# A nanobody meets a QueD-like protein

We begin with a 115-residue nanobody that sits against a helical stretch of a QueD-like queosine biosynthesis protein and reaches onto the neighbouring loops and strand. The structures and binding effects here all come from prediction rather than experiment.

Target sequence: MITVTVKHHFSAGHRIPGLPGPGGKCTNLHGHTFGVEWTFRTDSVLVEGIEFAAVKKVLRDWVNTNLDHGYILGVDDTVVISFLEELGSKHYLLSTPPTTEAIASEIATATMVLLPNDDLVSVLVTEGPHNEARWSK

Starting nanobody: QVQLQESGGGLVQPGGSLRLSCAASGSISSYAVLGWYRQPPGKQREWVATILKSGQIYYADSVKGRFAISRDNAKNTVYLQMNDLKPEDTAVYYCNATRVGDDSWGQGTQVTVSS

A model of the two together, with the target as the first chain:
């Protein structure tokens, strides 16, 4: 089995309402540089450079269009959504609170829609230098 | 703060349909977020569907493809068309309207899906 990895990053704000204790800082709107790594399984020893470059472009364009320089929010966070709607500020909504795990899962779901013929194995999302979550098939 | 009143709930057989209405006491056109929530028996309230002032629509996975949210600003009403109803859709349904400084909820309408 051979795997190929695509890497990217983006800057986005988010918050997770109602977290107690040290996680309570995440109830404030705040931002991170998020790292993203997609891992694909392939049957060939090496993917041709053109095909791999096309996969990279699709994934990076999606992140840049939908996530980068915006806010990632849960659909229940209607107060913040209302504020961003009034400003016309870029935002992306999840059906759950936007934890690192939820963001990884959403990127994986979007990737499988964008690249249905590529065998996505995992998506790793890093949140600053110390936090990460991995979605695995 | 707008007052919201849901209607259209009732008892229905599995596979049936209902349309819920949420009538507002004033204009809903200024509300950035309109939505439906439900509270199943003995469970916490859960999100069902959202329609933004921009026109963007979102659904919970459990209802996607079966439910449709819409709004009629001229009638100050939000709708939830519920098709292919299942017993797990049994709940009190609440409508919500949110804008900066204003988060309004209705009193709820009961939907019961039973043989």
């Amino acid at each position: 089995m051979i795997t190929v990895t695509v890497k990217h990053h983006f800057s986005a704000g988010h918050r997770i309402p109602g977290l107690p204790g040290p996680g309570g800082k995440c109830t404030n709107l705040h931002g991170h540089t998020f790292g993203v790594e997609w891992t694909f399984r392939t049957d060939s020893v090496l993917v041709e450079g053109i095909e791999f470059a096309a996969v990279k472009k699709v994934l990076r364009d999606w992140v840049n269009t939908n996530l980068d320089h915006g806010y990632i929010l849960g659909v229940d966070d209607t107060v913040v959504i209302s504020f961003l709607e009034e400003l016309g500020s870029k935002h992306y909504l999840l059906s759950t609170p936007p934890t690192t795990e939820a963001i990884a899962s959403e990127i994986a779901t979007a990737t499988m829609v964008l690249l249905p013929n590529d065998d996505l194995v995992s998506v790793l999302v890093t949140e600053g230098p110390h936090n990460e979550a991995r979605w695995s098939k | 703060q707008v007052q919201l009143q849901e209607s259209g709930g009732g008892l229905v057989q599995p596979g049936g349909s209902l349309r819920l209405s949420c009538a507002a006491s004033g204009s809903i056109s200024s509300y950035a977020v309109l939505g439906w929530y439900r509270q199943p028996p003995g469970k916490q309230r859960e999100w069902v569907a959202t329609i933004l002032k921009s026109g963007q629509i979102y659904y919970a996975d459990s209802v996607k493809g079966r439910f449709a949210i819409s709004r009629d600003n001229a009638k100050n009403t939000v709708y939830l068309q519920m098709n292919d109803l299942k017993p797990e859709d049994t709940a009190v349904y609440y409508c919500n309207a949110t804008r900066v400084g204003d988060d309004s909820w209705g009193q709820g309408t009961q939907v019961t899906v039973s043989s």

Numbering is sequential along each chain, not an antibody scheme. In CDR1, A32 rests on target S82 and E85, and V33 on target T78, I81 and S82. In CDR2, L52 meets target I81 and E85, S54 hydrogen-bonds to that glutamate, and Y58 lies against target L93. CDR3 places T98 at target T78 and S82, and V100 at target F83. From the framework, Y37 hydrogen-bonds to target D76, while W47 covers target V75 and S95.

Each candidate mutates the best nanobody so far, which we call the baseline.

## 1. Y58T

We shrink Y58, which lies against target L93, to threonine. The mutation compromises predicted affinity, so the baseline stays. The variant cannot be placed reliably on the target; threonine is probably too short to replace the ring against that leucine.

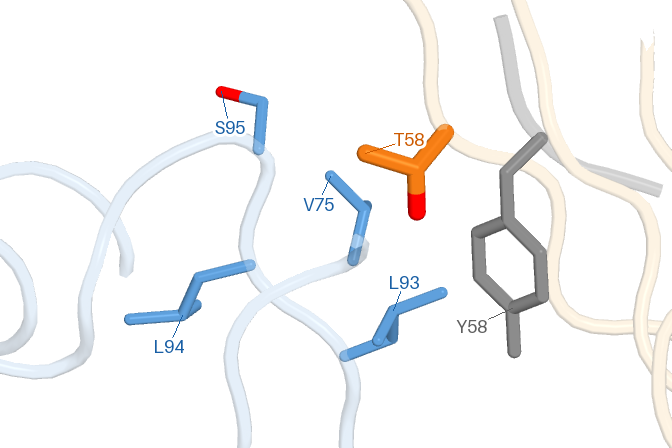
Y58T beside target V75, L93, L94 and S95, with the old side chain gray, the new one orange and target residues blue. Only one of the repeated predictions is pictured each time, with dashes for its possible hydrogen bonds; the description keeps to bonds found in a majority of the models.

## 2. S30P and Y58F

Now S30, which grazes target E86, becomes proline, and Y58, on target L93, loses its hydroxyl. In predicted binding, the advantage goes to the baseline. No dependable pose emerges. Proline may distort CDR1, but we cannot separate the two mutations.

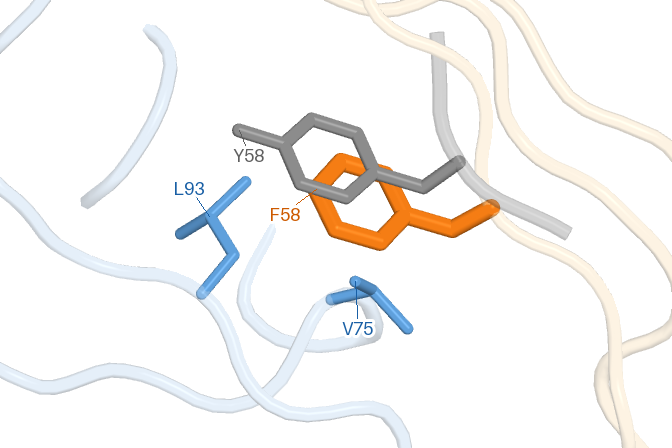
Y58F beside target V75 and L93.

## 3. T98N

T98 packs against target T78, hydrogen-bonds to it, and has a backbone hydrogen bond with target S82. Compared with the baseline, asparagine here is predicted to enhance affinity, and we carry it forward.

N98 keeps those contacts and adds another hydrogen bond to S82. Its amide seems to bridge two hydroxyl-bearing residues one helical turn apart. That apparently outweighs the packing that binder V33 loses on target S82, and binder L52 on target E85.

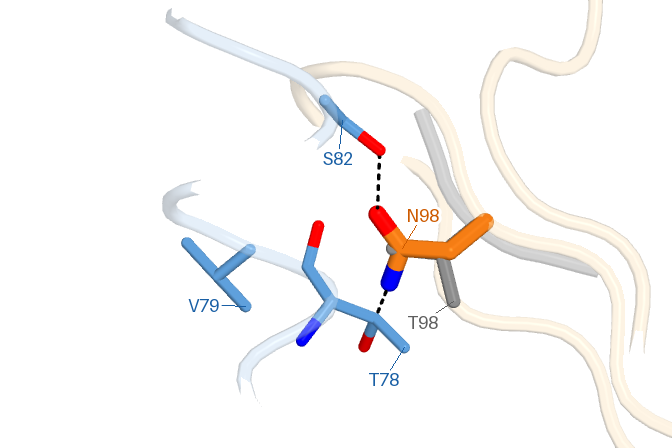
T98N with target T78, V79 and S82.

## 4. V100P

V100, now nestled against target S82, F83 and E86, becomes proline. This mutation compromises modelled affinity, and we drop it. The binding position becomes uncertain, perhaps because proline restricts the CDR3 backbone and cannot pack as valine does.

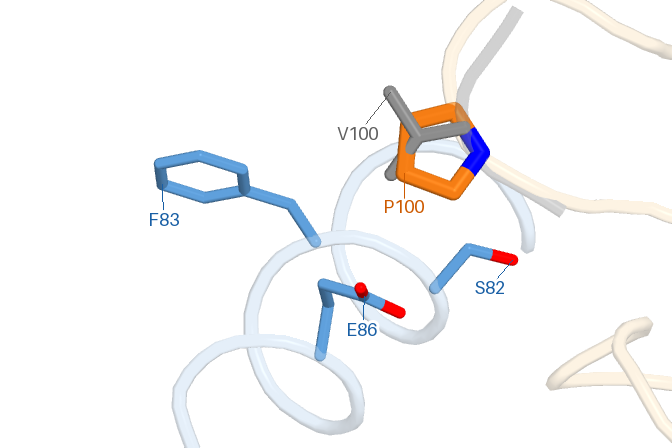
V100P with target S82, F83 and E86.

## 5. N96S and V100Y

Here N96, which brushes target T78, becomes serine, while V100, on target S82, F83 and E86, becomes tyrosine. Predicted binding is roughly a tie with the baseline, which we keep.

S96 has no lasting contact, and Y100 lies on target V79 instead. Binder Y37 regains its hydrogen bond to target D76, and binder L52 its packing on target I81 and E85. Meanwhile, binder V33 leaves target T78, binder Y58 leaves target V75, and binder N98 loses its backbone bond with target S82. Gains and losses plausibly cancel.

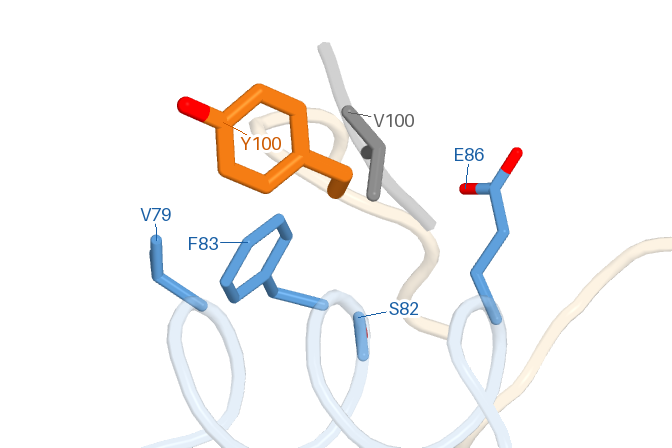
V100Y among target V79, S82, F83 and E86.

## 6. Y58I and N98D

Isoleucine replaces Y58, which covers target V75 and L93, and aspartate replaces N98, which bonds to target T78 and S82. The pair is predicted to reduce affinity sharply relative to the baseline, and we discard it. There is no trustworthy pose. Losing the ring, trading a hydrogen-bond donor for a negative charge, or both could be responsible.

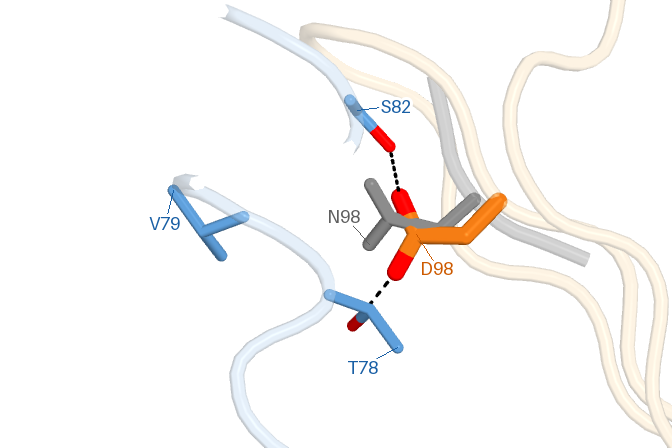
N98D with target T78, V79 and S82.

## 7. D103L

D103, in CDR3, makes no consistent contact with the target. Mutating it to leucine compromises predicted affinity, so aspartate stays. L103 only skims target T78, and binder V100 loses its packing on target S82. The aspartate may help indirectly, by shaping the loop.

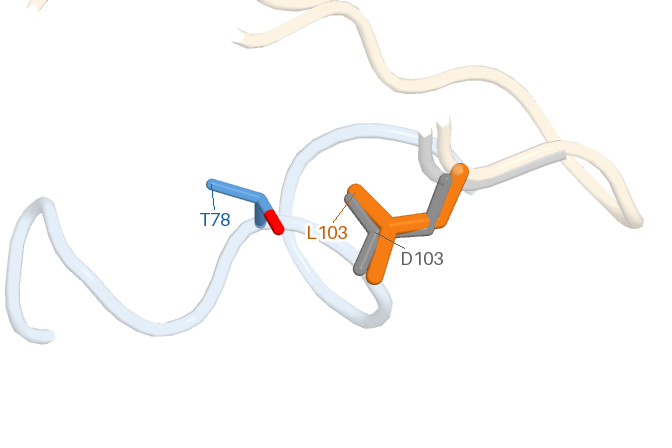
D103L near target T78.

## 8. A32Y

In CDR1, the small A32, resting on target S82 and E85, grows into tyrosine. The advantage in computed binding goes to the variant, which becomes our baseline. Y32 retains both contacts and also reaches target E86, packing against it and forming a hydrogen bond. The ring probably covers more of the helix, while its hydroxyl suits a carboxylate.

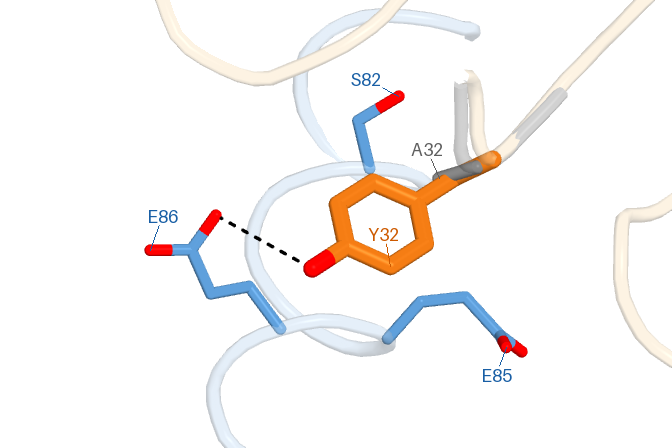
A32Y against target S82, E85 and E86.

## 9. N98W

We put tryptophan in place of N98, the hydrogen-bonding partner of target T78 and S82. This is predicted to reduce affinity greatly, and the baseline stands. No convincing pose is found, which suggests the bulky indole does not fit so close to the helix.

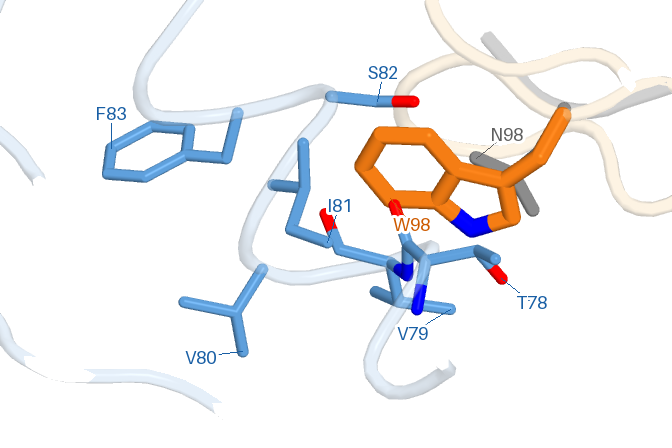
N98W laid onto the earlier design's pose, beside target residues T78 through F83.

## 10. N98S

What about serine in place of N98, facing the same target T78 and S82? The mutation severely compromises predicted affinity and is not kept. Yet S98 still packs on T78, bonds to its backbone, and holds both hydrogen bonds with S82. These contacts do not explain so large a drop.

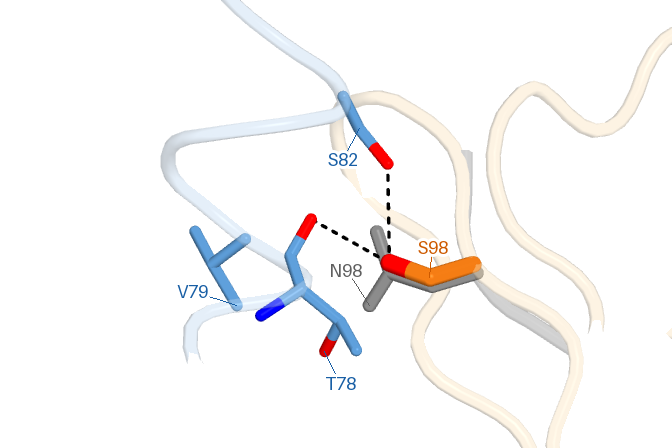
N98S with target T78, V79 and S82.

## 11. L52Q and N98D

L52, now only lightly touching target I81, E85 and L93, becomes glutamine, and N98, on target T78 and S82, becomes aspartate. The baseline holds a large advantage in predicted binding. The variant finds no reliable placement. Both candidates containing D98 fare badly, hinting that charge is unwelcome here, though neither isolates it.

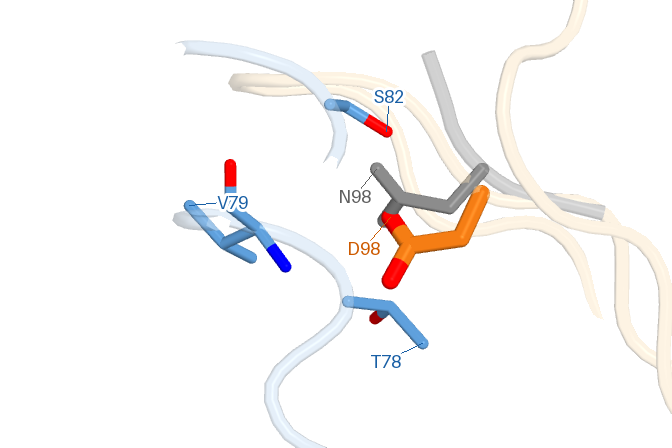
N98D laid onto the earlier design's pose, with target T78, V79 and S82.

## 12. N98H

Histidine now takes the place of N98 against target T78 and S82. Compared with the baseline, it is predicted to reduce affinity steeply, so asparagine stays. H98 bonds to S82 and the T78 backbone, and packs on target T78 and V79. The ring may fit with some strain, but the contacts alone don't account for the loss.

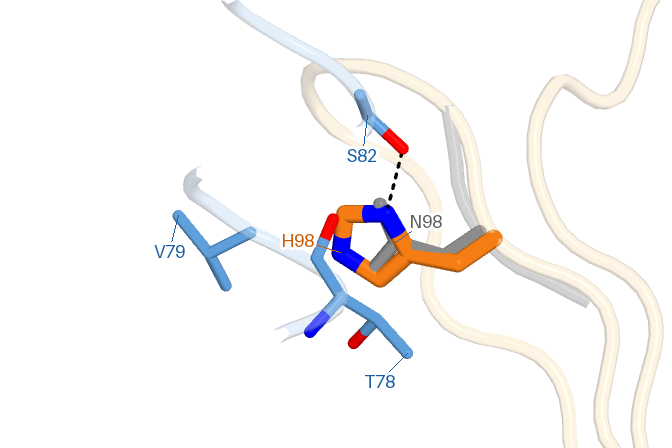
N98H with target T78, V79 and S82.

## 13. L52I and Y58F

L52, grazing target I81, E85 and L93, becomes isoleucine, and Y58, on target V75 and L93, becomes phenylalanine. Together the mutations boost predicted affinity, and both enter the baseline.

I52 settles against L93, while F58 keeps both of tyrosine's contacts. The pair probably matches this hydrophobic patch more closely, although neither can take sole credit. Notice that Y58F also appeared in a losing candidate, alongside S30P.

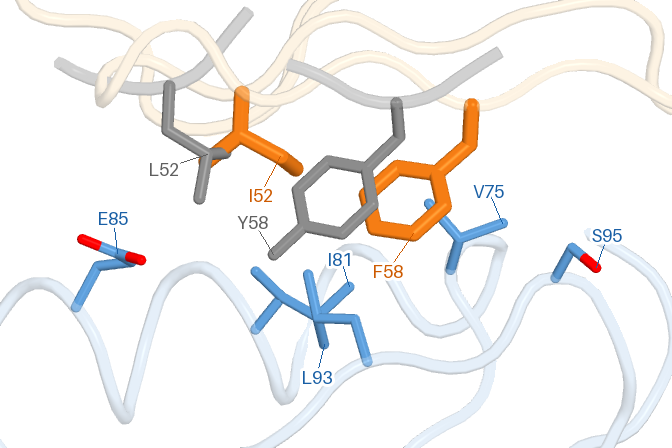
Y58F and L52I with target V75, I81, E85, L93 and S95.

## 14. N98G

In this baseline, N98 packs against target T78 and hydrogen-bonds to target S82; glycine removes its side chain. Modelled binding favors the baseline by a wide margin. The pose is no longer well defined, likely because glycine both gives up the amide and loosens the loop.

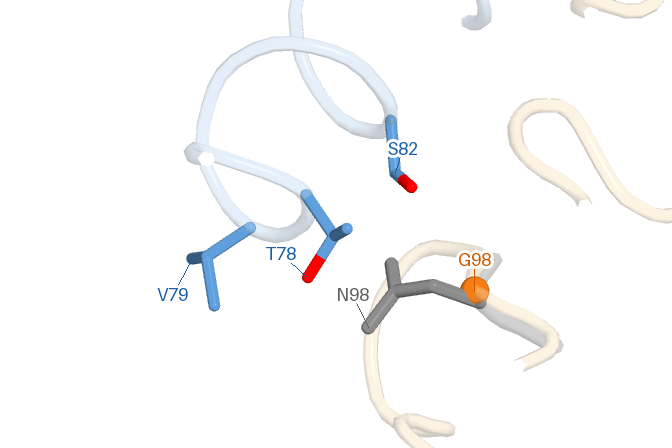
N98G with target T78, V79 and S82.

## 15. V100A

We trim V100, currently against target S82 and E86, to alanine. The mutation heavily compromises expected affinity, so valine remains. A100 keeps E86 but loses S82, suggesting that a lone methyl group covers too little of the helix.

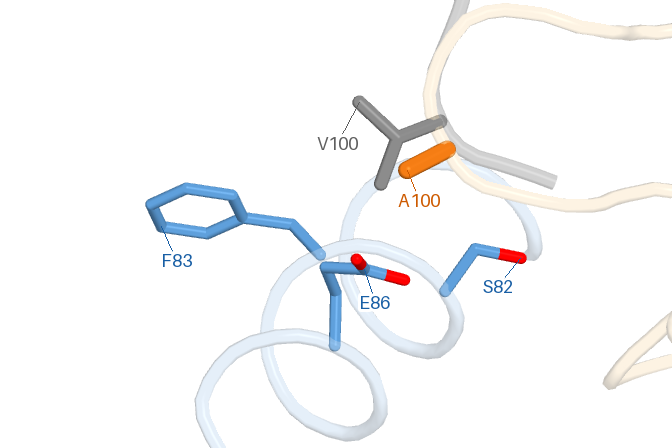
V100A with target S82, F83 and E86.

## 16. Y32H and F58A

Y32, spanning target S82, E85 and E86, becomes histidine, and F58, on target V75 and L93, becomes alanine. Against the baseline, the pair is predicted to reduce affinity drastically, and we set it aside. No credible pose remains. Shrinking either aromatic side chain could cost packing, and we cannot apportion the loss.

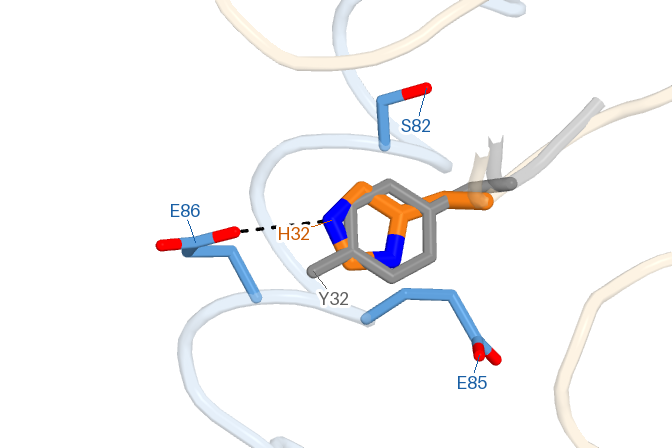
Y32H with target S82, E85 and E86.

## What this target wants

The best design carries A32Y, L52I, Y58F and T98N. It is predicted to bind far better than the start, with moderate confidence in the modelled interface.

Final nanobody: QVQLQESGGGLVQPGGSLRLSCAASGSISSYYVLGWYRQPPGKQREWVATIIKSGQIFYADSVKGRFAISRDNAKNTVYLQMNDLKPEDTAVYYCNANRVGDDSWGQGTQVTVSS

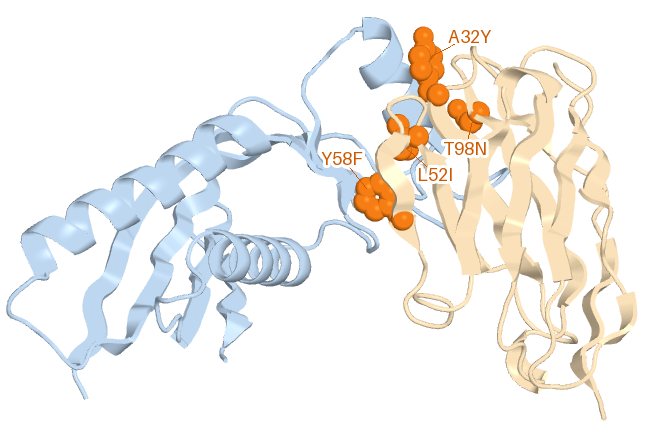
The final complex, with the target pale blue, the binder pale orange and side chains that differ from the start as orange spheres.

Along the target's helix, the predictions favor a neutral amide at binder position 98, facing target T78 and S82. They favor tyrosine at binder position 32, reaching target E86, and valine at binder position 100, where tyrosine is also tolerated alongside N96S. Binder V33 adds packing on target T78 and I81.

At target V75 and L93, they favor hydrophobic side chains: the binder's I52 paired with aromatic F58, flanked by its W47 and T50.

They disfavor small side chains at binder positions 58 and 100, proline at 100, and leucine at 103. Most consistently, they disfavor replacing binder N98, even with residues that can still make hydrogen bonds.